# Mutating a minibinder against a Eurotiales thioesterase domain-containing protein

The target is a thioesterase domain-containing protein from Eurotiales.

Target sequence: MASPIAGVVLPDRPLTKFEEHVYSLAQQFATRTDGEDRWGIDSAALNLTFHSASPEPDAEIIFLMTIAPKHCNYLGNLHGGCAATLIDTLSSMILLGVSKPGFFQLGGVSRHLDVTYLRPVPAGTQVKLVSRVVNIGKRLALLRSEIVRVDTGAVCMVSDHEKANTDPEVKL

Starting binder: DEDEESEEILEELLELLNKDDLSVKDFARIGELLSKYAKTYGEEAKELNKRFQRKGFDFDMKWRREQ

Predicted complex (target, then binder):
């Protein structure tokens, strides 16, 4: 039947223009092949599907993912560190999607990342990874994310992610 | 046989990367093919990835212009 797909799988529906924009960013990130050892979500992003995205004022991105055993702790549940990495990386996609020159076009760097673990997420569970832009200023942006089980609707993890802008200053 | 598969992957990659305007389905396909190609030819894939990144930049600029 279907072969494993590297990168981000497209949903079986047409995308909006904004969604096409954000998908292109996510796909380029998820398929980066520079060959360098780096921290990332290459193995954690397997089975990632693009669900939807909306622009400002309610900027939001949603991915679907089925948790694999490689993402889990010894108890068979999504590892907290893996969850944090997913949130860090995937929340940044909506920020990039609404970015402008001088305002996070280079993605910024994380200043604060918290994750509150409310419920376990067993291997085999499909989740929504939901990220929203709360605020974008000149220097700081605040993103909020949730990991929600598709089968039960339960919110299993919540997060705040604050990024600092690293874009070059606009010339006078 | 692995070389044959890689040659077919490269041919399709080059066809897609040579298109003037990429669709979202083209982006999906290029990403998939790059991941497969890089498993065998990681250094060669770096140059193709740079071309893909350039296409992404052009795609982004088109979206921004149409806003």

All structures and binding outcomes here are computed predictions, not measurements.

## The end of helix 3 and the middle of helix 2

Trial 1: Binder Arg64, in helix 3, hydrogen-bonds to the backbone of target Ser99. What does mutating arginine 64 to proline do?

Result: The design ranks far worse than its parent, the best design so far, and cannot be placed reliably on the target. Proline cannot donate that bond and probably also distorts the helix.

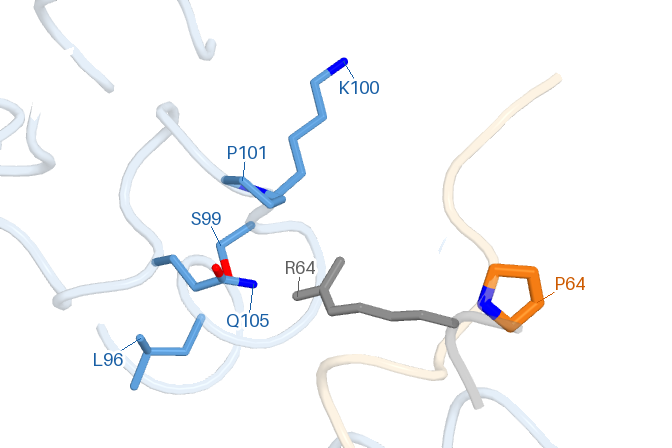
Arginine 64 to proline near target Ser99 and Gln105, with the old side chain gray, the new one orange and target residues blue. In every panel, a dashed line is a polar contact in that particular model; the description keeps to bonds found in a majority of the models.

Trial 2: Binder Glu32, in helix 2, grazes target Gln27. How does glutamate 32 to aspartate fare?

Result: The ranking holds about level, and the parent stays. The shorter acid has no lasting target contact, and binder Phe27 loses its packing on target Gln28, apparently at little cost.

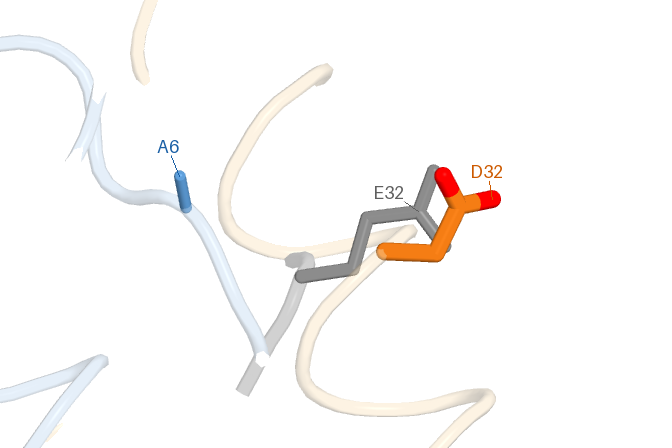
Glutamate 32 to aspartate near target Ala6.

Trial 3: In binder helix 3, Asp60 brushes target His21 and Gln105, while Trp63 rests against target Lys17, Phe18 and His21. What follows from aspartate 60 to glutamate with tryptophan 63 to serine?

Result: The modelled interface deteriorates, so the pair is dropped. Glu60 packs against target His21 and Leu25, but Ser63 retains only His21. Losing the broad aromatic surface is a plausible cause, though neither mutation is tested alone.

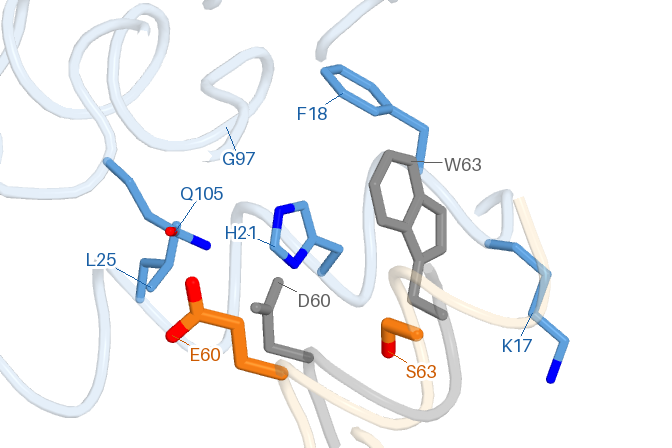
Tryptophan 63 to serine and aspartate 60 to glutamate beside target Lys17, Phe18, His21 and Leu25.

Trial 4: Binder Glu66, near the end of helix 3, has no persistent target contact. What comes of glutamate 66 to glutamine?

Result: Predicted affinity is essentially unchanged, and the parent is retained. Gln66 does not engage the target either, so this charge seems unimportant.

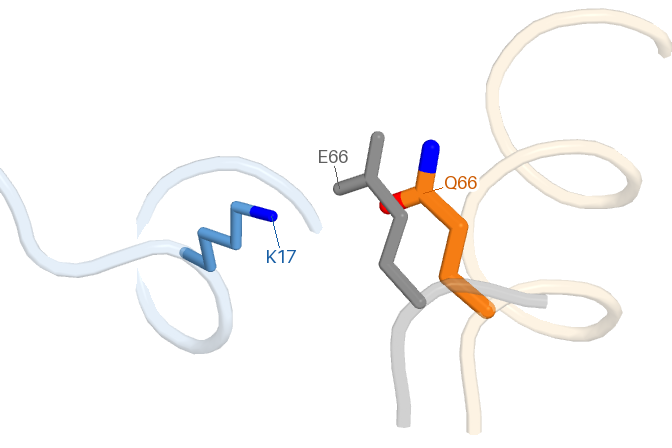
Glutamate 66 to glutamine near target Lys17.

## Around target Gln28 and Thr31

Trial 5: Binder Ser35, in helix 2, skims target Ala6, and Gln53, in helix 3, skims target Gln28 and Arg32. What about serine 35 to asparagine with glutamine 53 to methionine?

Result: The pair is expected to enhance affinity, and this design becomes the parent. Asn35 hydrogen-bonds to the backbone of target Ile5 and lies against Ile5 and Thr31, while Met53 settles on Gln28. An amide suits exposed loop backbone, and flexible methionine can follow glutamine's carbon chain, but either mutation could account for the gain.

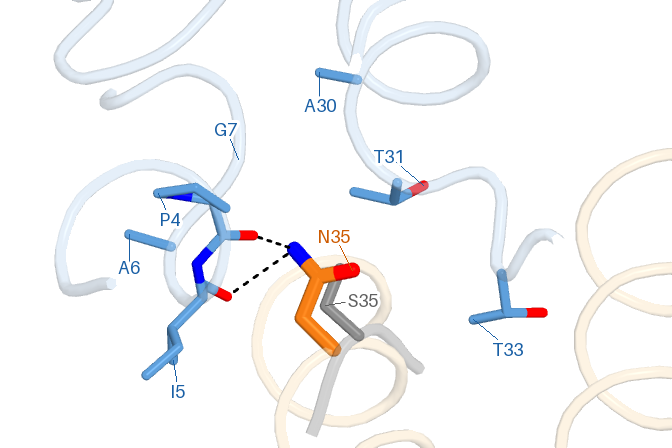
Serine 35 to asparagine among target Ile5, Ala6 and Thr31.

Trial 6: Binder Phe27, in helix 2, lies against target Ser24 and Gln28. What happens with phenylalanine 27 to asparagine?

Result: The mutant ranks far worse, has no dependable binding pose and is discarded. A small polar amide probably cannot replace the ring's broad cover of the target helix.

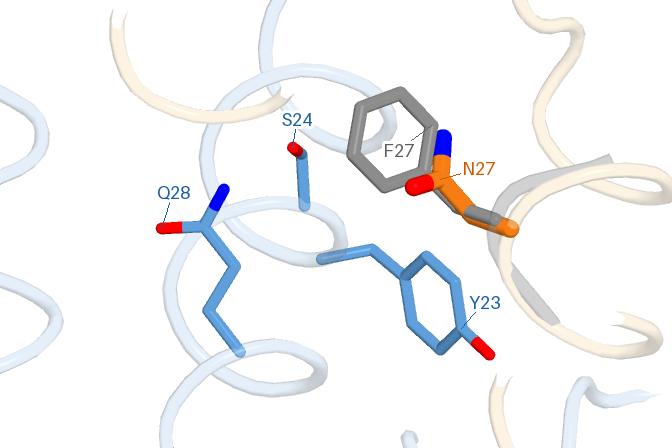
Phenylalanine 27 to asparagine facing target Tyr23, Ser24 and Gln28.

Trial 7: Binder Met53 leans on target Gln28. How does methionine 53 to phenylalanine compare?

Result: This mutation is expected to reduce affinity, so methionine stays. Phe53 still meets Gln28, but binder Asn49 trades its hydrogen bond to the target Thr31 backbone for packing on Thr33. The rigid ring may fit less comfortably, though the contacts do not settle the cause.

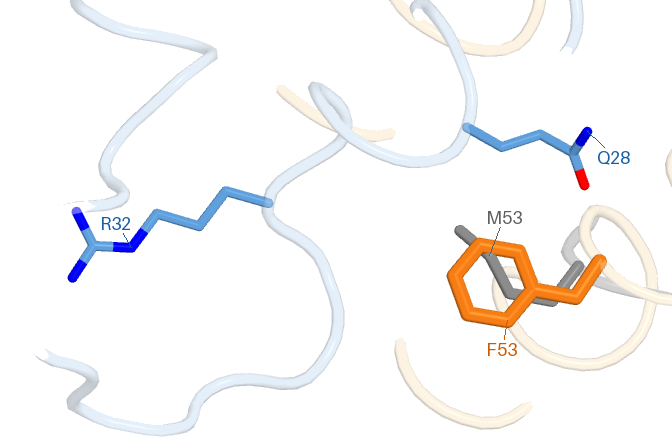
Methionine 53 to phenylalanine beside target Gln28 and Arg32.

Trial 8: Binder Asn49, in helix 3, hydrogen-bonds to the backbone of target Thr31. What is the effect of asparagine 49 to glycine?

Result: The design ranks about the same and is not adopted. Gly49 only brushes target Thr33, while binder Leu34 and Phe52 now pack against Thr31. Either the bond contributes little or the new packing compensates.

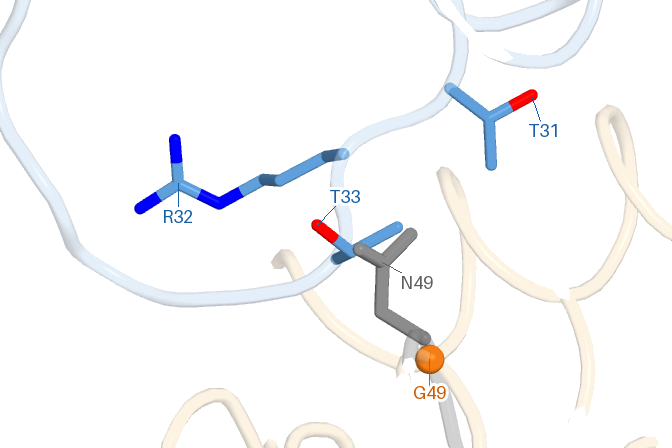
Asparagine 49 to glycine by target Thr31, Arg32 and Thr33.

Trial 9: Binder Gly31, in helix 2, lightly touches target Gln27 and Thr31. Where does glycine 31 to glutamine lead?

Result: The modelled interface deteriorates sharply, leaving no trustworthy pose, and glycine is kept. The helix probably approaches the target too closely here to admit a long side chain.

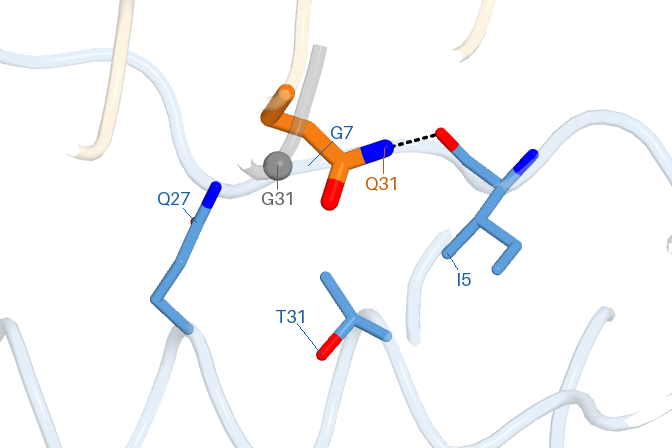
Glycine 31 to glutamine facing target Ile5, Gln27 and Thr31.

## Helix 3 along target His21

Trial 10: Binder Asp60 makes only glancing contact with target His21. What does aspartate 60 to arginine bring?

Result: The modelled interface improves, making this the new parent. Arg60 lies along target His21 and Leu25 and hydrogen-bonds to Ser24 and Gln28. Its long stem and hydrogen-donating tip likely suit this mix of nonpolar and polar groups. Elsewhere, binder Leu34 gains packing on target Thr31, binder Asn35 bonds to the target Arg32 backbone, and binder Asn49 exchanges its Thr31 bond for packing on Thr33.

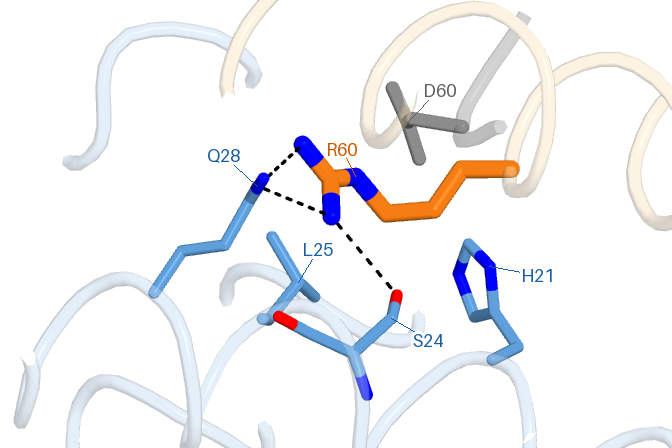
Aspartate 60 to arginine beside target His21, Ser24, Leu25 and Gln28.

Trial 11: Binder Trp63 covers target Lys17, Phe18 and His21. What is predicted for tryptophan 63 to tyrosine?

Result: Tyrosine ranks better and is carried forward. It touches the same residues, so the contacts do not explain the gain. A smaller ring may sit more easily while keeping the coverage that serine lacks.

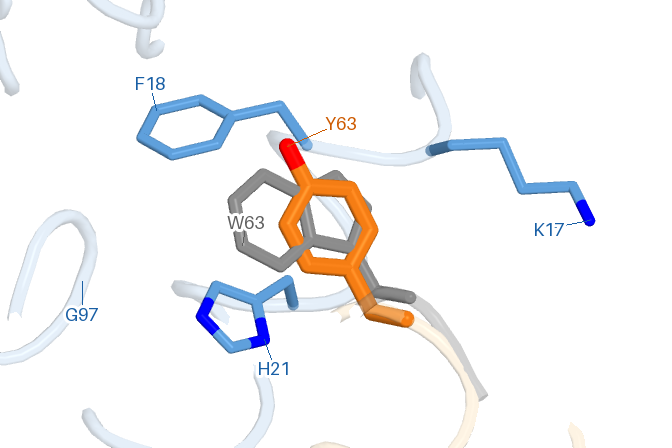
Tryptophan 63 to tyrosine against target Lys17, Phe18 and His21.

Trial 12: Binder Phe59, in helix 3, rests on target Glu20 and Ser24. How does phenylalanine 59 to leucine turn out?

Result: The mutation is expected to reduce affinity and is set aside. Leu59 loses Glu20 and scarcely reaches Ser24, although binder Phe27 gains packing on target Gln27. The ring's reach and flat face seem to matter beyond hydrophobicity alone.

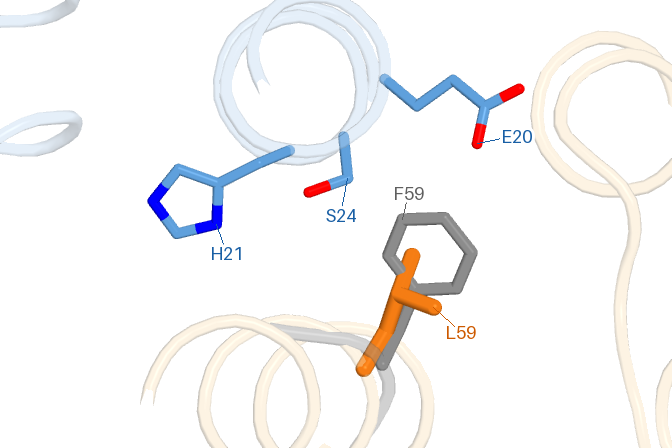
Phenylalanine 59 to leucine near target Glu20, His21 and Ser24.

## The target loop at Thr33 and Asp34

Trial 13: Binder Lys39, in helix 2, grazes target Asp34, and binder Asn49 sits against target Thr33. What follows from lysine 39 to glutamate with asparagine 49 to arginine?

Result: The ranking hardly moves, and the parent stands. Glu39 brushes target Ser3 and Ile5. Arg49 packs against target Thr33 and hydrogen-bonds to Thr31, Thr33 and the Gln28 backbone. Such bonds may do little more than replace bonds to water.

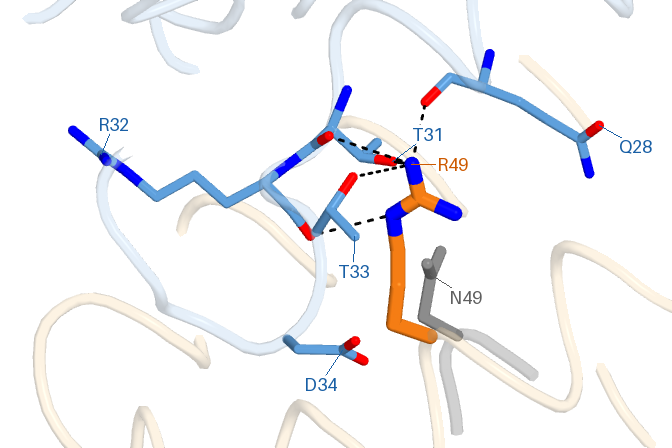
Asparagine 49 to arginine beside target Gln28, Thr31 and Thr33.

Trial 14: With binder Lys39 again grazing target Asp34, what does lysine 39 to glutamate do alone?

Result: Predicted affinity stays about level, and lysine remains. Glu39 just reaches target Ile5 and Arg32. Neither charge seems to matter, which suggests that Arg49 is also roughly neutral in the preceding pair.

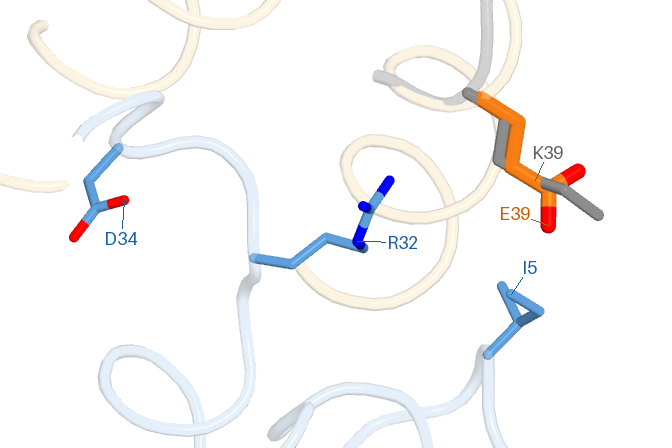
Lysine 39 to glutamate near target Ile5, Arg32 and Asp34.

## Helix 1, the following loop and the start of helix 2

Trial 15: Binder Glu8, in helix 1, makes no lasting target contact. What comes of glutamate 8 to alanine?

Result: The design ranks alongside the parent, which is kept. Ala8 is likewise away from the target. Binder Arg64 regains its bond to the target Ser99 backbone without evident benefit, hinting that proline's cost at 64 comes largely from helix distortion.

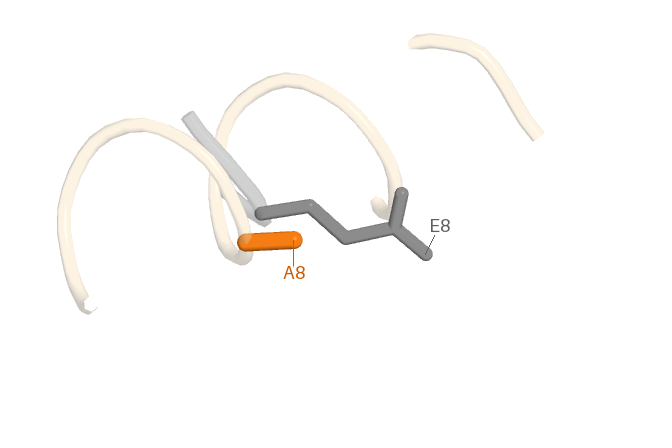
Glutamate 8 to alanine, with no target residue close enough to draw.

Trial 16: Neither binder Ser23, in a loop, nor Arg54, in helix 3, steadily touches the target. What about serine 23 to asparagine with arginine 54 to lysine?

Result: The modelled interface is neither better nor worse overall, and the pair is not kept. Both new residues remain uninvolved, as might be expected of conservative swaps. Binder Leu34 gains packing and Asn49 a hydrogen bond, both with target Thr33.

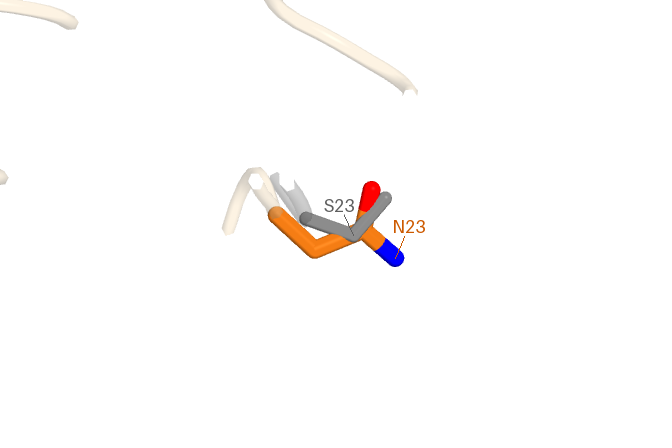
Serine 23 to asparagine, with no target residue close enough to draw.

Trial 17: Binder Phe27 presses against target Ser24 and Gln28. How does phenylalanine 27 to threonine fare?

Result: The design ranks far worse and is rejected. Thr27 meets target Tyr23, Ser24 and Gln27 but not Gln28, and binder Arg60 loses its bond to Ser24. As with asparagine, a small side chain seems unable to fill the ring's space, and its neighbours may be unsettled too.

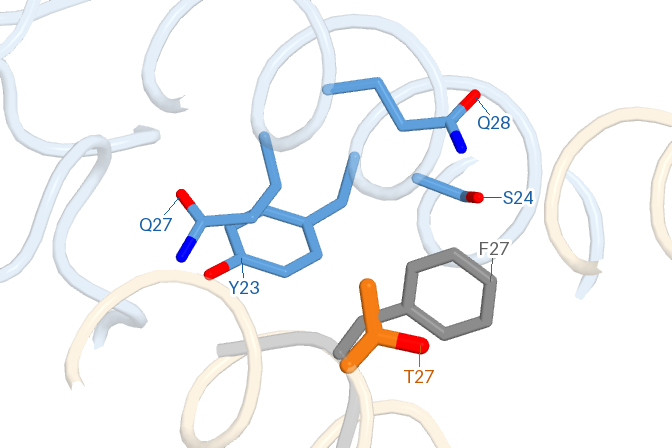
Phenylalanine 27 to threonine facing target Tyr23, Ser24, Gln27 and Gln28.

## What this target wants from a binder

The best design comes from trial 11 and ranks far better than the start, with a confidently predicted interface. It carries serine 35 to asparagine, glutamine 53 to methionine, aspartate 60 to arginine and tryptophan 63 to tyrosine.

Final binder: DEDEESEEILEELLELLNKDDLSVKDFARIGELLNKYAKTYGEEAKELNKRFMRKGFDFRMKYRREQ

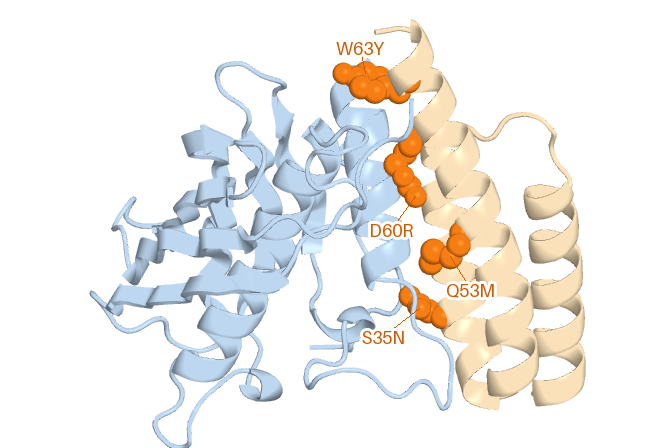
The final complex, with the target pale blue, the binder pale orange and side chains that differ from the start as orange spheres.

The predictions favor aromatic rings along the target helix from Lys17 to Gln28: binder Phe27 on Ser24 and Gln28, Phe59 on Glu20 and Ser24, and Tyr63, in preference to tryptophan, on Lys17, Phe18 and His21. They also favor the long, hydrogen-bonding Arg60 reaching Ser24 and Gln28. Binder Asn35, bonded to target backbone, and flexible Met53, on target Gln28, are favored as a pair. Binder Val24 and Ala28 contact target Leu10 and Tyr23, but go untested.

The predictions argue against small polar residues at binder position 27, a long side chain in place of Gly31, phenylalanine at 53, leucine at 59 and proline at 64. Binder positions 8, 23, 32, 39, 49, 54 and 66 tolerate the mutations tried, and extra hydrogen bonds from position 49 bring no predicted gain.